The starting design is a 63-residue helical minibinder against a bacterial diaminohydroxyphosphoribosylaminopyrimidine deaminase, an enzyme of riboflavin biosynthesis. All structures and outcomes here are computed predictions, with no binding measurements behind them.

Target: MNDDLRWMERCLELAALAAGRTAPNPMVGAVVVRDGVLLAEGFHERAGLAHAEVSALRKLDGRAEGATLYVSLEPCCHHGRTPPCTDALLRAGVRRVVIGMIDPNPLVCGRGVAILRSAGIEVVVGVHERACRELNRVYIAGVAERGALSERATLTS

Starting design: NEYERLRALFLRIANEPLSDEEMAEVAERIREYLESDDPQVRLAAPYYLLFYQFKMRLRRARQ

Computed backbone of the complex, before any changes:
Amino acid sequence: MNDDLRWMERCLELAALAAGRTAPNPMVGAVVVRDGVLLAEGFHERAGLAHAEVSALRKLDGRAEGATLYVSLEPCCHHGRTPPCTDALLRAGVRRVVIGMIDPNPLVCGRGVAILRSAGIEVVVGVHERACRELNRVYIAGVAERGALSERATLTS
Amino acid sequence: NEYERLRALFLRIANEPLSDEEMAEVAERIREYLESDDPQVRLAAPYYLLFYQFKMRLRRARQ
């Protein structure tokens, strides 16, 4: 059974719906599944709108006890204009989170995974990772460019 | 509008039980949008072609 692959394929489909509309934000899709049944879907529609995970959970009134959440990019864990997606996942009661790729953003960069695991959630990383990275290659390059400039500035100071 | 017409082609690739030949035909129609005057369309079309390639890899892996 490769149900994780199937559901991550759906996350990629959902993410791509926003192609051309999310920059500078990545394209991200999410689905919530329990007992093999799709409960909700979400994607990040545009910069400034809800992240994919939150969009999906809102359709369930924020409750997904015992469910698996699939998401193409590691959930955010820092406070910005909105509360972190890791907080929403914890409050929802998800049992398991399946992630396509780690977010190379240094503010996240594995911390989202660590937060979820420390709260007792099972986390799987790397499902359809190549496709997830290909979809967001512009975002990834932008993160790498900012990191390289920062490292260069440090060396010259 | 043009963006929604392009998105409809993508949804065929994602959701419809197309033959390999039909998939290739839809992909060729998507390629026509690479030179669109609309910036959102020009940005979206390459991603839909990437997704087409992904779907075809999955289909070949199942054969």

The binder lays its first and third helices across two target helices and an adjoining loop. On helix 1, Phe10, Leu11 and Ala14 cover the target's Glu13, Ala16 and Leu17, while Tyr3 and Glu4 meet the loop at target Arg21. Helix 3 runs from Tyr47 and Tyr48, beside target Ala19, through Phe51 and Phe54, on target Leu12, to Leu58, on target His128. The binder's Lys55, Arg57 and Arg62 form salt bridges with target Glu13, Glu134 and Glu9, respectively.

## Design 1: Q40M

With Q40M, the design ranks worse than the start. Gln40, on binder helix 3, only grazes the target's Gly20 and Arg21, and the methionine variant cannot be placed reliably. A polar amide may suit this exposed edge better than a hydrophobic side chain, but such faint contacts explain little.

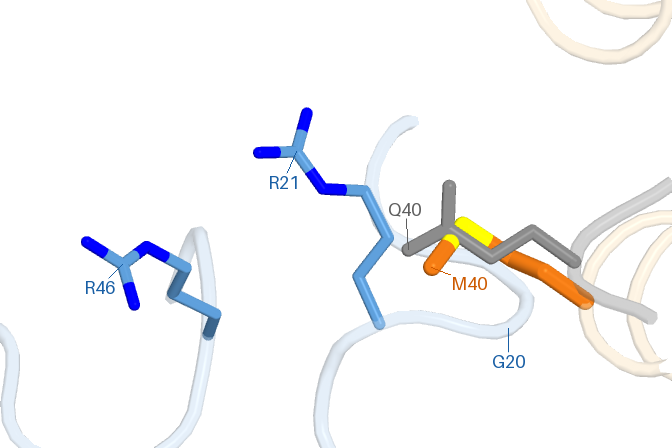
Q40M beside target Gly20, Arg21 and Arg46, with the old side chain in gray, the new one in orange and target residues in blue. Dashes in these pictures mark polar contacts in a single prediction; the text goes by what most predictions agree on, which may be fewer bonds.

## Design 2: L43E

L43E leaves predicted binding essentially unchanged. The binder's Leu43, also on helix 3, just brushes target Gly20. Glutamate rests against that residue, and binder Gln40 gains a hydrogen bond to its backbone. This edge apparently tolerates a charge without rewarding it, so the starting design stays.

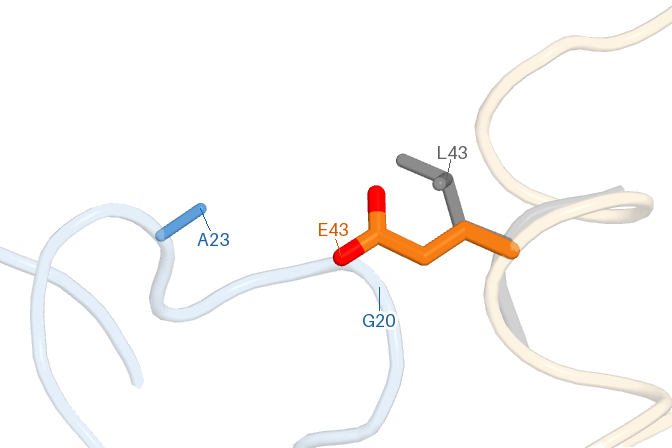
L43E with target Gly20 and Ala23.

## Design 3: Y48T

Predicted affinity is lower with Y48T. The binder's Tyr48 lies against Ala19 in the target loop, and with threonine there is no dependable pose to inspect. A short, beta-branched side chain probably covers less surface and is less comfortable in a helix. Tyrosine stays.

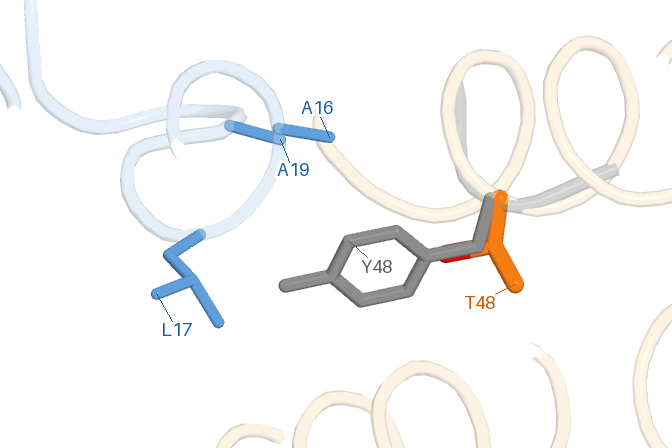
Y48T near target Ala16, Leu17 and Ala19.

## Design 4: F51L

The modelled interface improves greatly with F51L. In the middle of binder helix 3, Phe51 sits on target Leu12 and Glu13. Leucine keeps both and adds Ala16, while the neighboring binder Leu50 now reaches target Leu135. The likely reason is shape: a smaller, more flexible hydrophobic side chain settles against the target helix better than a rigid ring. This becomes the best design so far.

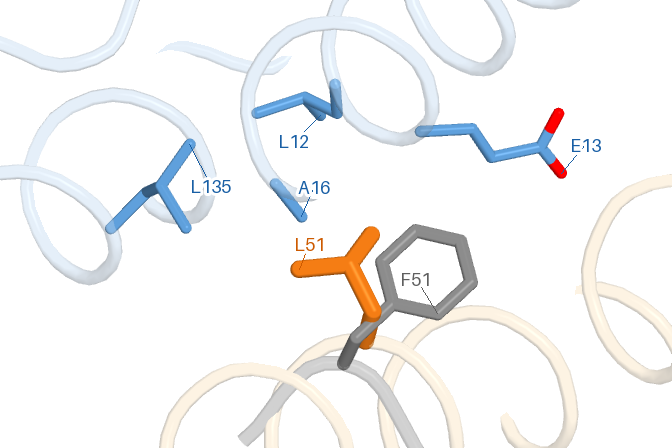
F51L among target Leu12, Glu13, Ala16 and Leu135.

## Design 5: Y47F

Y47F ranks far worse than the best design so far. Both rings touch the target's Ala19, Met27 and Leu135. Elsewhere on the binder, Leu50 loses target Leu135 and Tyr48 gains a hydrogen bond to the backbone of target Ala16. These shifts hardly account for so large a drop. The missing hydroxyl evidently matters to the prediction, though no specific partner for it is apparent, and Tyr47 is retained.

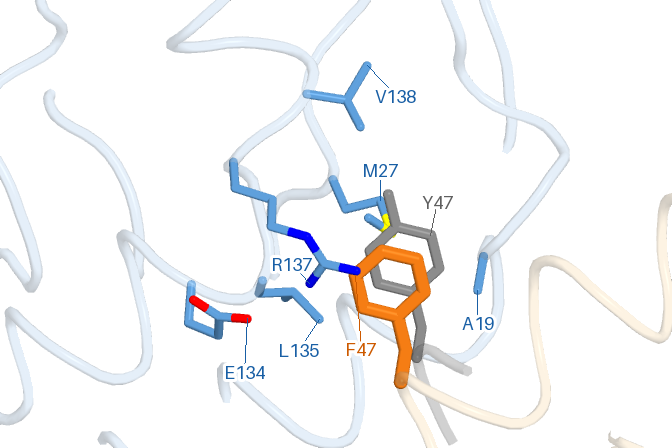
Y47F with target Ala19, Met27, Leu135 and nearby residues.

## Design 6: R7K

Making R7K has no appreciable effect on predicted affinity. Arg7, on binder helix 1, leans on target Leu17 and sits close to the like-charged target Arg21. Lysine moves clear of that arginine but keeps only a light touch on Leu17. Less repulsion may be offsetting less packing, and the substitution is not carried forward.

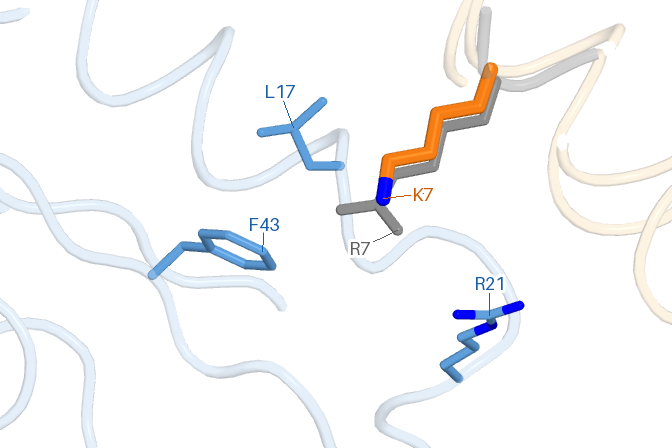
R7K near target Leu17, Arg21 and Phe43.

## Design 7: L51A, F54W and R62P

Together, L51A, F54W and R62P sharply reduce predicted binding. Beforehand, binder Leu51 covers target Leu12, Glu13 and Ala16, Phe54 spans target Glu9, Leu12, His128 and Ala131, and Arg62 pairs with Glu9. The variant has no trustworthy pose. Alanine could leave a cavity, tryptophan could crowd the surface, and proline removes a positive charge while disrupting the helix end. Their effects cannot be separated, and none is kept.

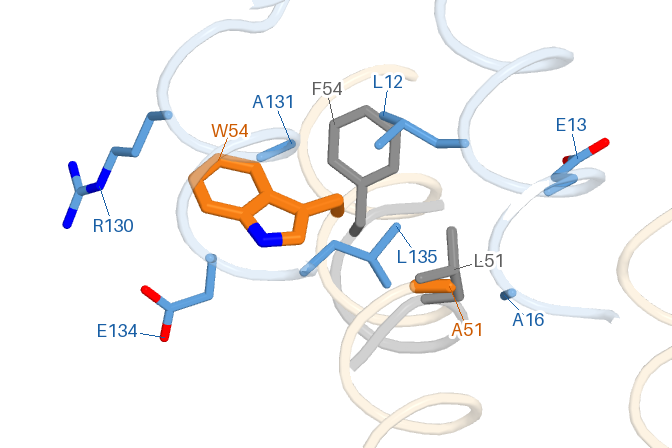
F54W and L51A with target Leu12, Glu13, Ala16, Ala131 and their neighbors.

## Design 8: Y48K

With Y48K, the modelled interface deteriorates severely. The binder's Tyr48 rests on target Ala16 in the best design so far, and the lysine variant finds no convincing placement. Since threonine also ranks worse here, the position probably needs a broad, uncharged side chain over the target's small alanines. Tyrosine stays again.

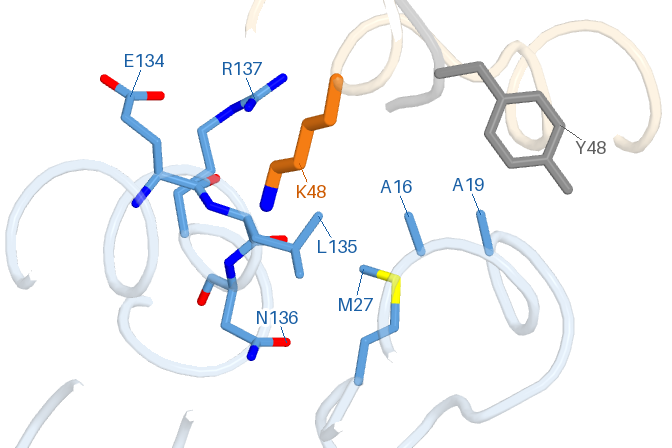
Y48K laid onto the earlier design's pose, near target Ala16, Ala19, Met27 and Leu135.

## Design 9: A14I

Predicted binding is improved by A14I. On binder helix 1, Ala14 reaches only target Glu13. Isoleucine extends to Leu17 as well, and its backbone forms a hydrogen bond with target Arg10. Binder Gln40 also bonds to the backbone of target Gly20, although binder Tyr48 and Leu50 lose target Ala16 and Leu135, respectively. Filling the space beside Leu17 with a larger hydrophobic group plausibly outweighs those losses. The best design so far now carries F51L and A14I.

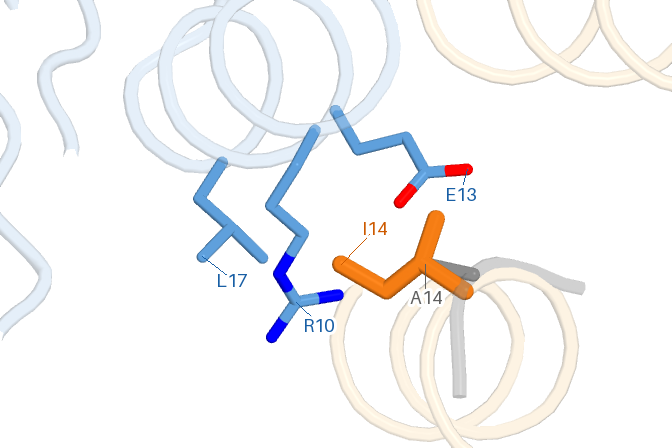
A14I against target Arg10, Glu13 and Leu17.

## Design 10: K55R, L58R and R62H

The combination of K55R, L58R and R62H ranks worse. All three lie toward the end of binder helix 3. Lys55 bridges target Glu9 and Glu13, whereas arginine keeps only Glu13. Arg58 trades leucine's packing on target Glu9 for a salt bridge and still touches target His128. His62 loses the Glu9 pairing that Arg62 makes. The new salt bridge seems not to repay what is lost, though no single substitution can be blamed, and all are dropped.

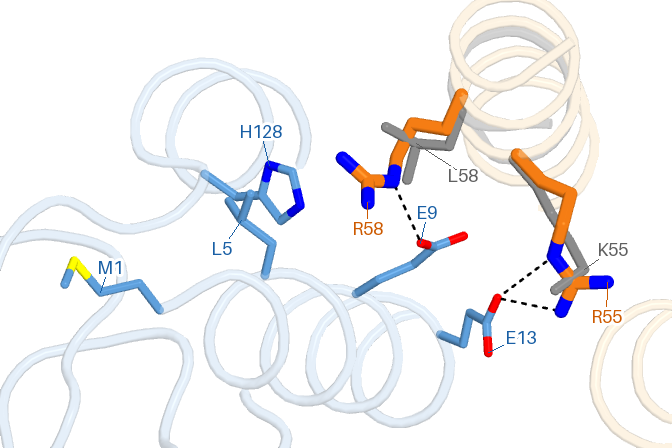
L58R and K55R with target Glu9, Glu13 and His128.

## Design 11: F10L

On its own, F10L lowers predicted affinity. Leucine touches target Ala16 and Leu17 just as the binder's Phe10 does. Binder Tyr48 gains target Ala19, but Ile14 loses its backbone hydrogen bond to target Arg10, and Leu50 comes off target Glu134. The smaller side chain may let the binder sit a little differently in this background, so Phe10 stays.

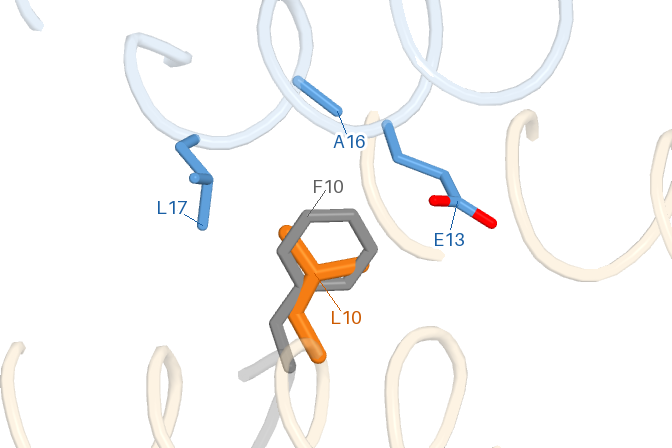
F10L beside target Glu13, Ala16 and Leu17.

## Design 12: L58F

L58F ranks about level with the best design so far. Phenylalanine keeps binder Leu58's contacts with target Glu9 and His128 and adds Leu12. Binder Leu50 and Phe54 gain target Leu135 and Glu134, respectively, but Phe54 gives up Glu9 and His128, and Lys55 loses its salt bridge to Glu9. The ring seems to redistribute contacts more than add to them, and leucine is kept.

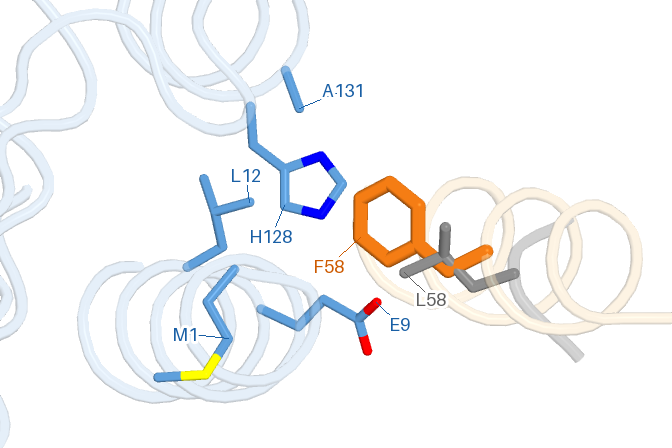
L58F with target Glu9, Leu12, His128 and Ala131.

## Design 13: F10L, I13M and F54I

The modelled interface improves when F10L, I13M and F54I are made together. Binder Leu10 still covers target Ala16 and Leu17, and binder position 13 has no lasting target contact as either residue. Ile54 touches only target Ala131, giving up phenylalanine's contacts with Glu9, Leu12 and His128.

Around them, binder Tyr48 gains target Ala19 and Leu50 gains target Leu135, while Arg57 moves close to the like-charged target Arg130. Binder Tyr3 loses its hold on the target loop, and Leu11 leaves target Leu17. Smaller side chains may let helix 3 seat differently. Because F10L alone ranks worse, the gain presumably depends on one or both of the other substitutions. All three enter the best design so far.

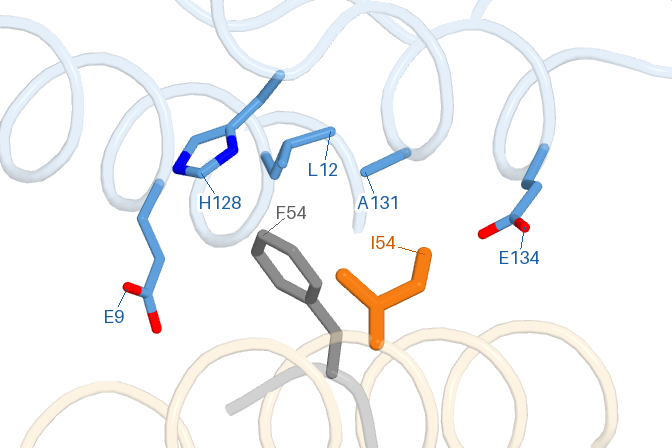
F54I with target Glu9, Leu12, His128, Ala131 and Glu134.

## Design 14: L58R

Predicted affinity is much lower with L58R alone. The binder's Leu58 lies on target Glu9 and His128. Arginine leaves His128, touches target Leu5 and forms a salt bridge with Glu9, while binder Arg62 loses its own bridge to that glutamate. Added contacts from binder Leu43 and Tyr47 do not compensate. Arginine probably just competes for an acid that already has partners, at the cost of hydrophobic packing. Leucine stays.

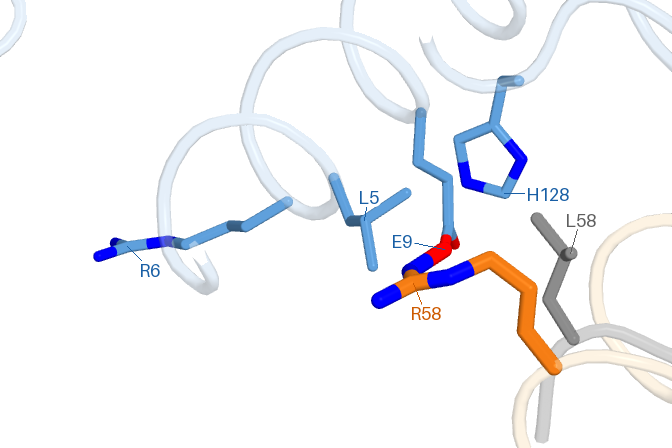
L58R near target Leu5, Arg6, Glu9 and His128.

## Design 15: Y3L, I14F and I54Y

A design with Y3L, I14F and I54Y ranks far worse. By this stage, binder Tyr3 only skims target Leu17 and Arg21. Ile14 sits on target Glu13 and Leu17, with its backbone bonded to Arg10, and Ile54 rests on target Ala131. The variant's position on the target is uncertain. Aromatic rings may crowd the sites the isoleucines fill, but the cause is not isolated, and the substitutions are discarded.

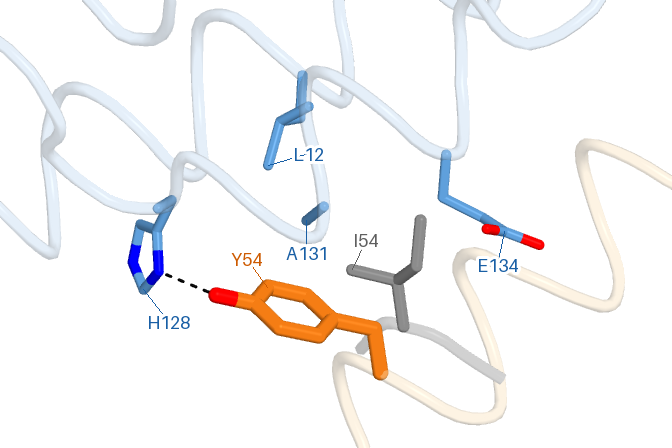
I54Y with target Leu12, His128, Ala131 and Glu134.

## Design 16: P46F, I54L and R57E

Predicted binding is greatly reduced by P46F, I54L and R57E together. Binder Pro46 has no stable target contact, and phenylalanine only brushes target Arg137. Leu54 touches target Ala131 as isoleucine does. Glu57 turns the binder's like-charge encounter with target Arg130 into a salt bridge, but gives up Arg57's bridge to target Glu134. Placing an acid near Glu134 may be costly, or replacing proline may alter helix 3. The contacts cannot decide between these, and nothing is carried forward.

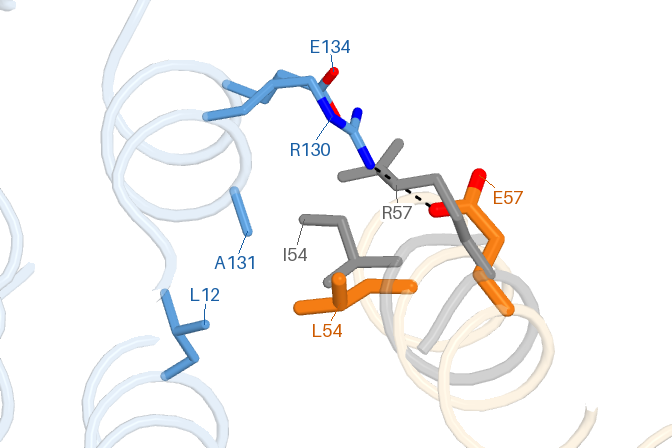
I54L and R57E with target Leu12, Arg130, Ala131 and Glu134.

## What this target wants

The best design overall is design 13, which carries F10L, I13M, A14I, F51L and F54I. It ranks far better than the start, and its interface is predicted with confidence.

Final design: NEYERLRALLLRMINEPLSDEEMAEVAERIREYLESDDPQVRLAAPYYLLLYQIKMRLRRARQ

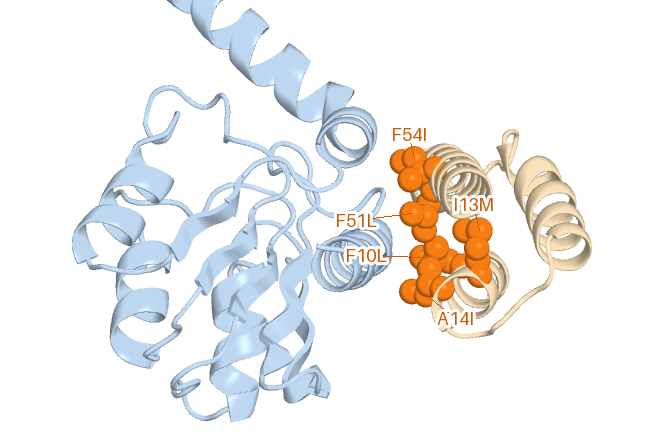
The final complex, with the target in pale blue, the binder in pale orange and side chains that differ from the start as orange spheres.

The predictions favor medium-sized aliphatic side chains against the target helix that carries Leu12, Glu13, Ala16 and Leu17. The clearest evidence is for leucine at binder position 51 and isoleucine at 14, each of which helps alone. Binder Leu10 and Ile54 are supported only as a set with Met13. Next to target Ala19, the predictions favor tyrosine at binder positions 47 and 48, including the hydroxyl at 47. Binder position 58, over target His128, does best when hydrophobic, with leucine and phenylalanine about equal.

Around this core, the favored design keeps binder Lys55, Arg57 and Arg62 facing the target's Glu9, Glu13 and Glu134, although these salt bridges are never removed singly. Binder positions 7 and 43 tolerate the changes tried. The substitutions to avoid, by these predictions, are methionine at 40, phenylalanine at 47, threonine or lysine at 48, and arginine at 58, where a new salt bridge appears not to be worth the packing and charge pairing it displaces.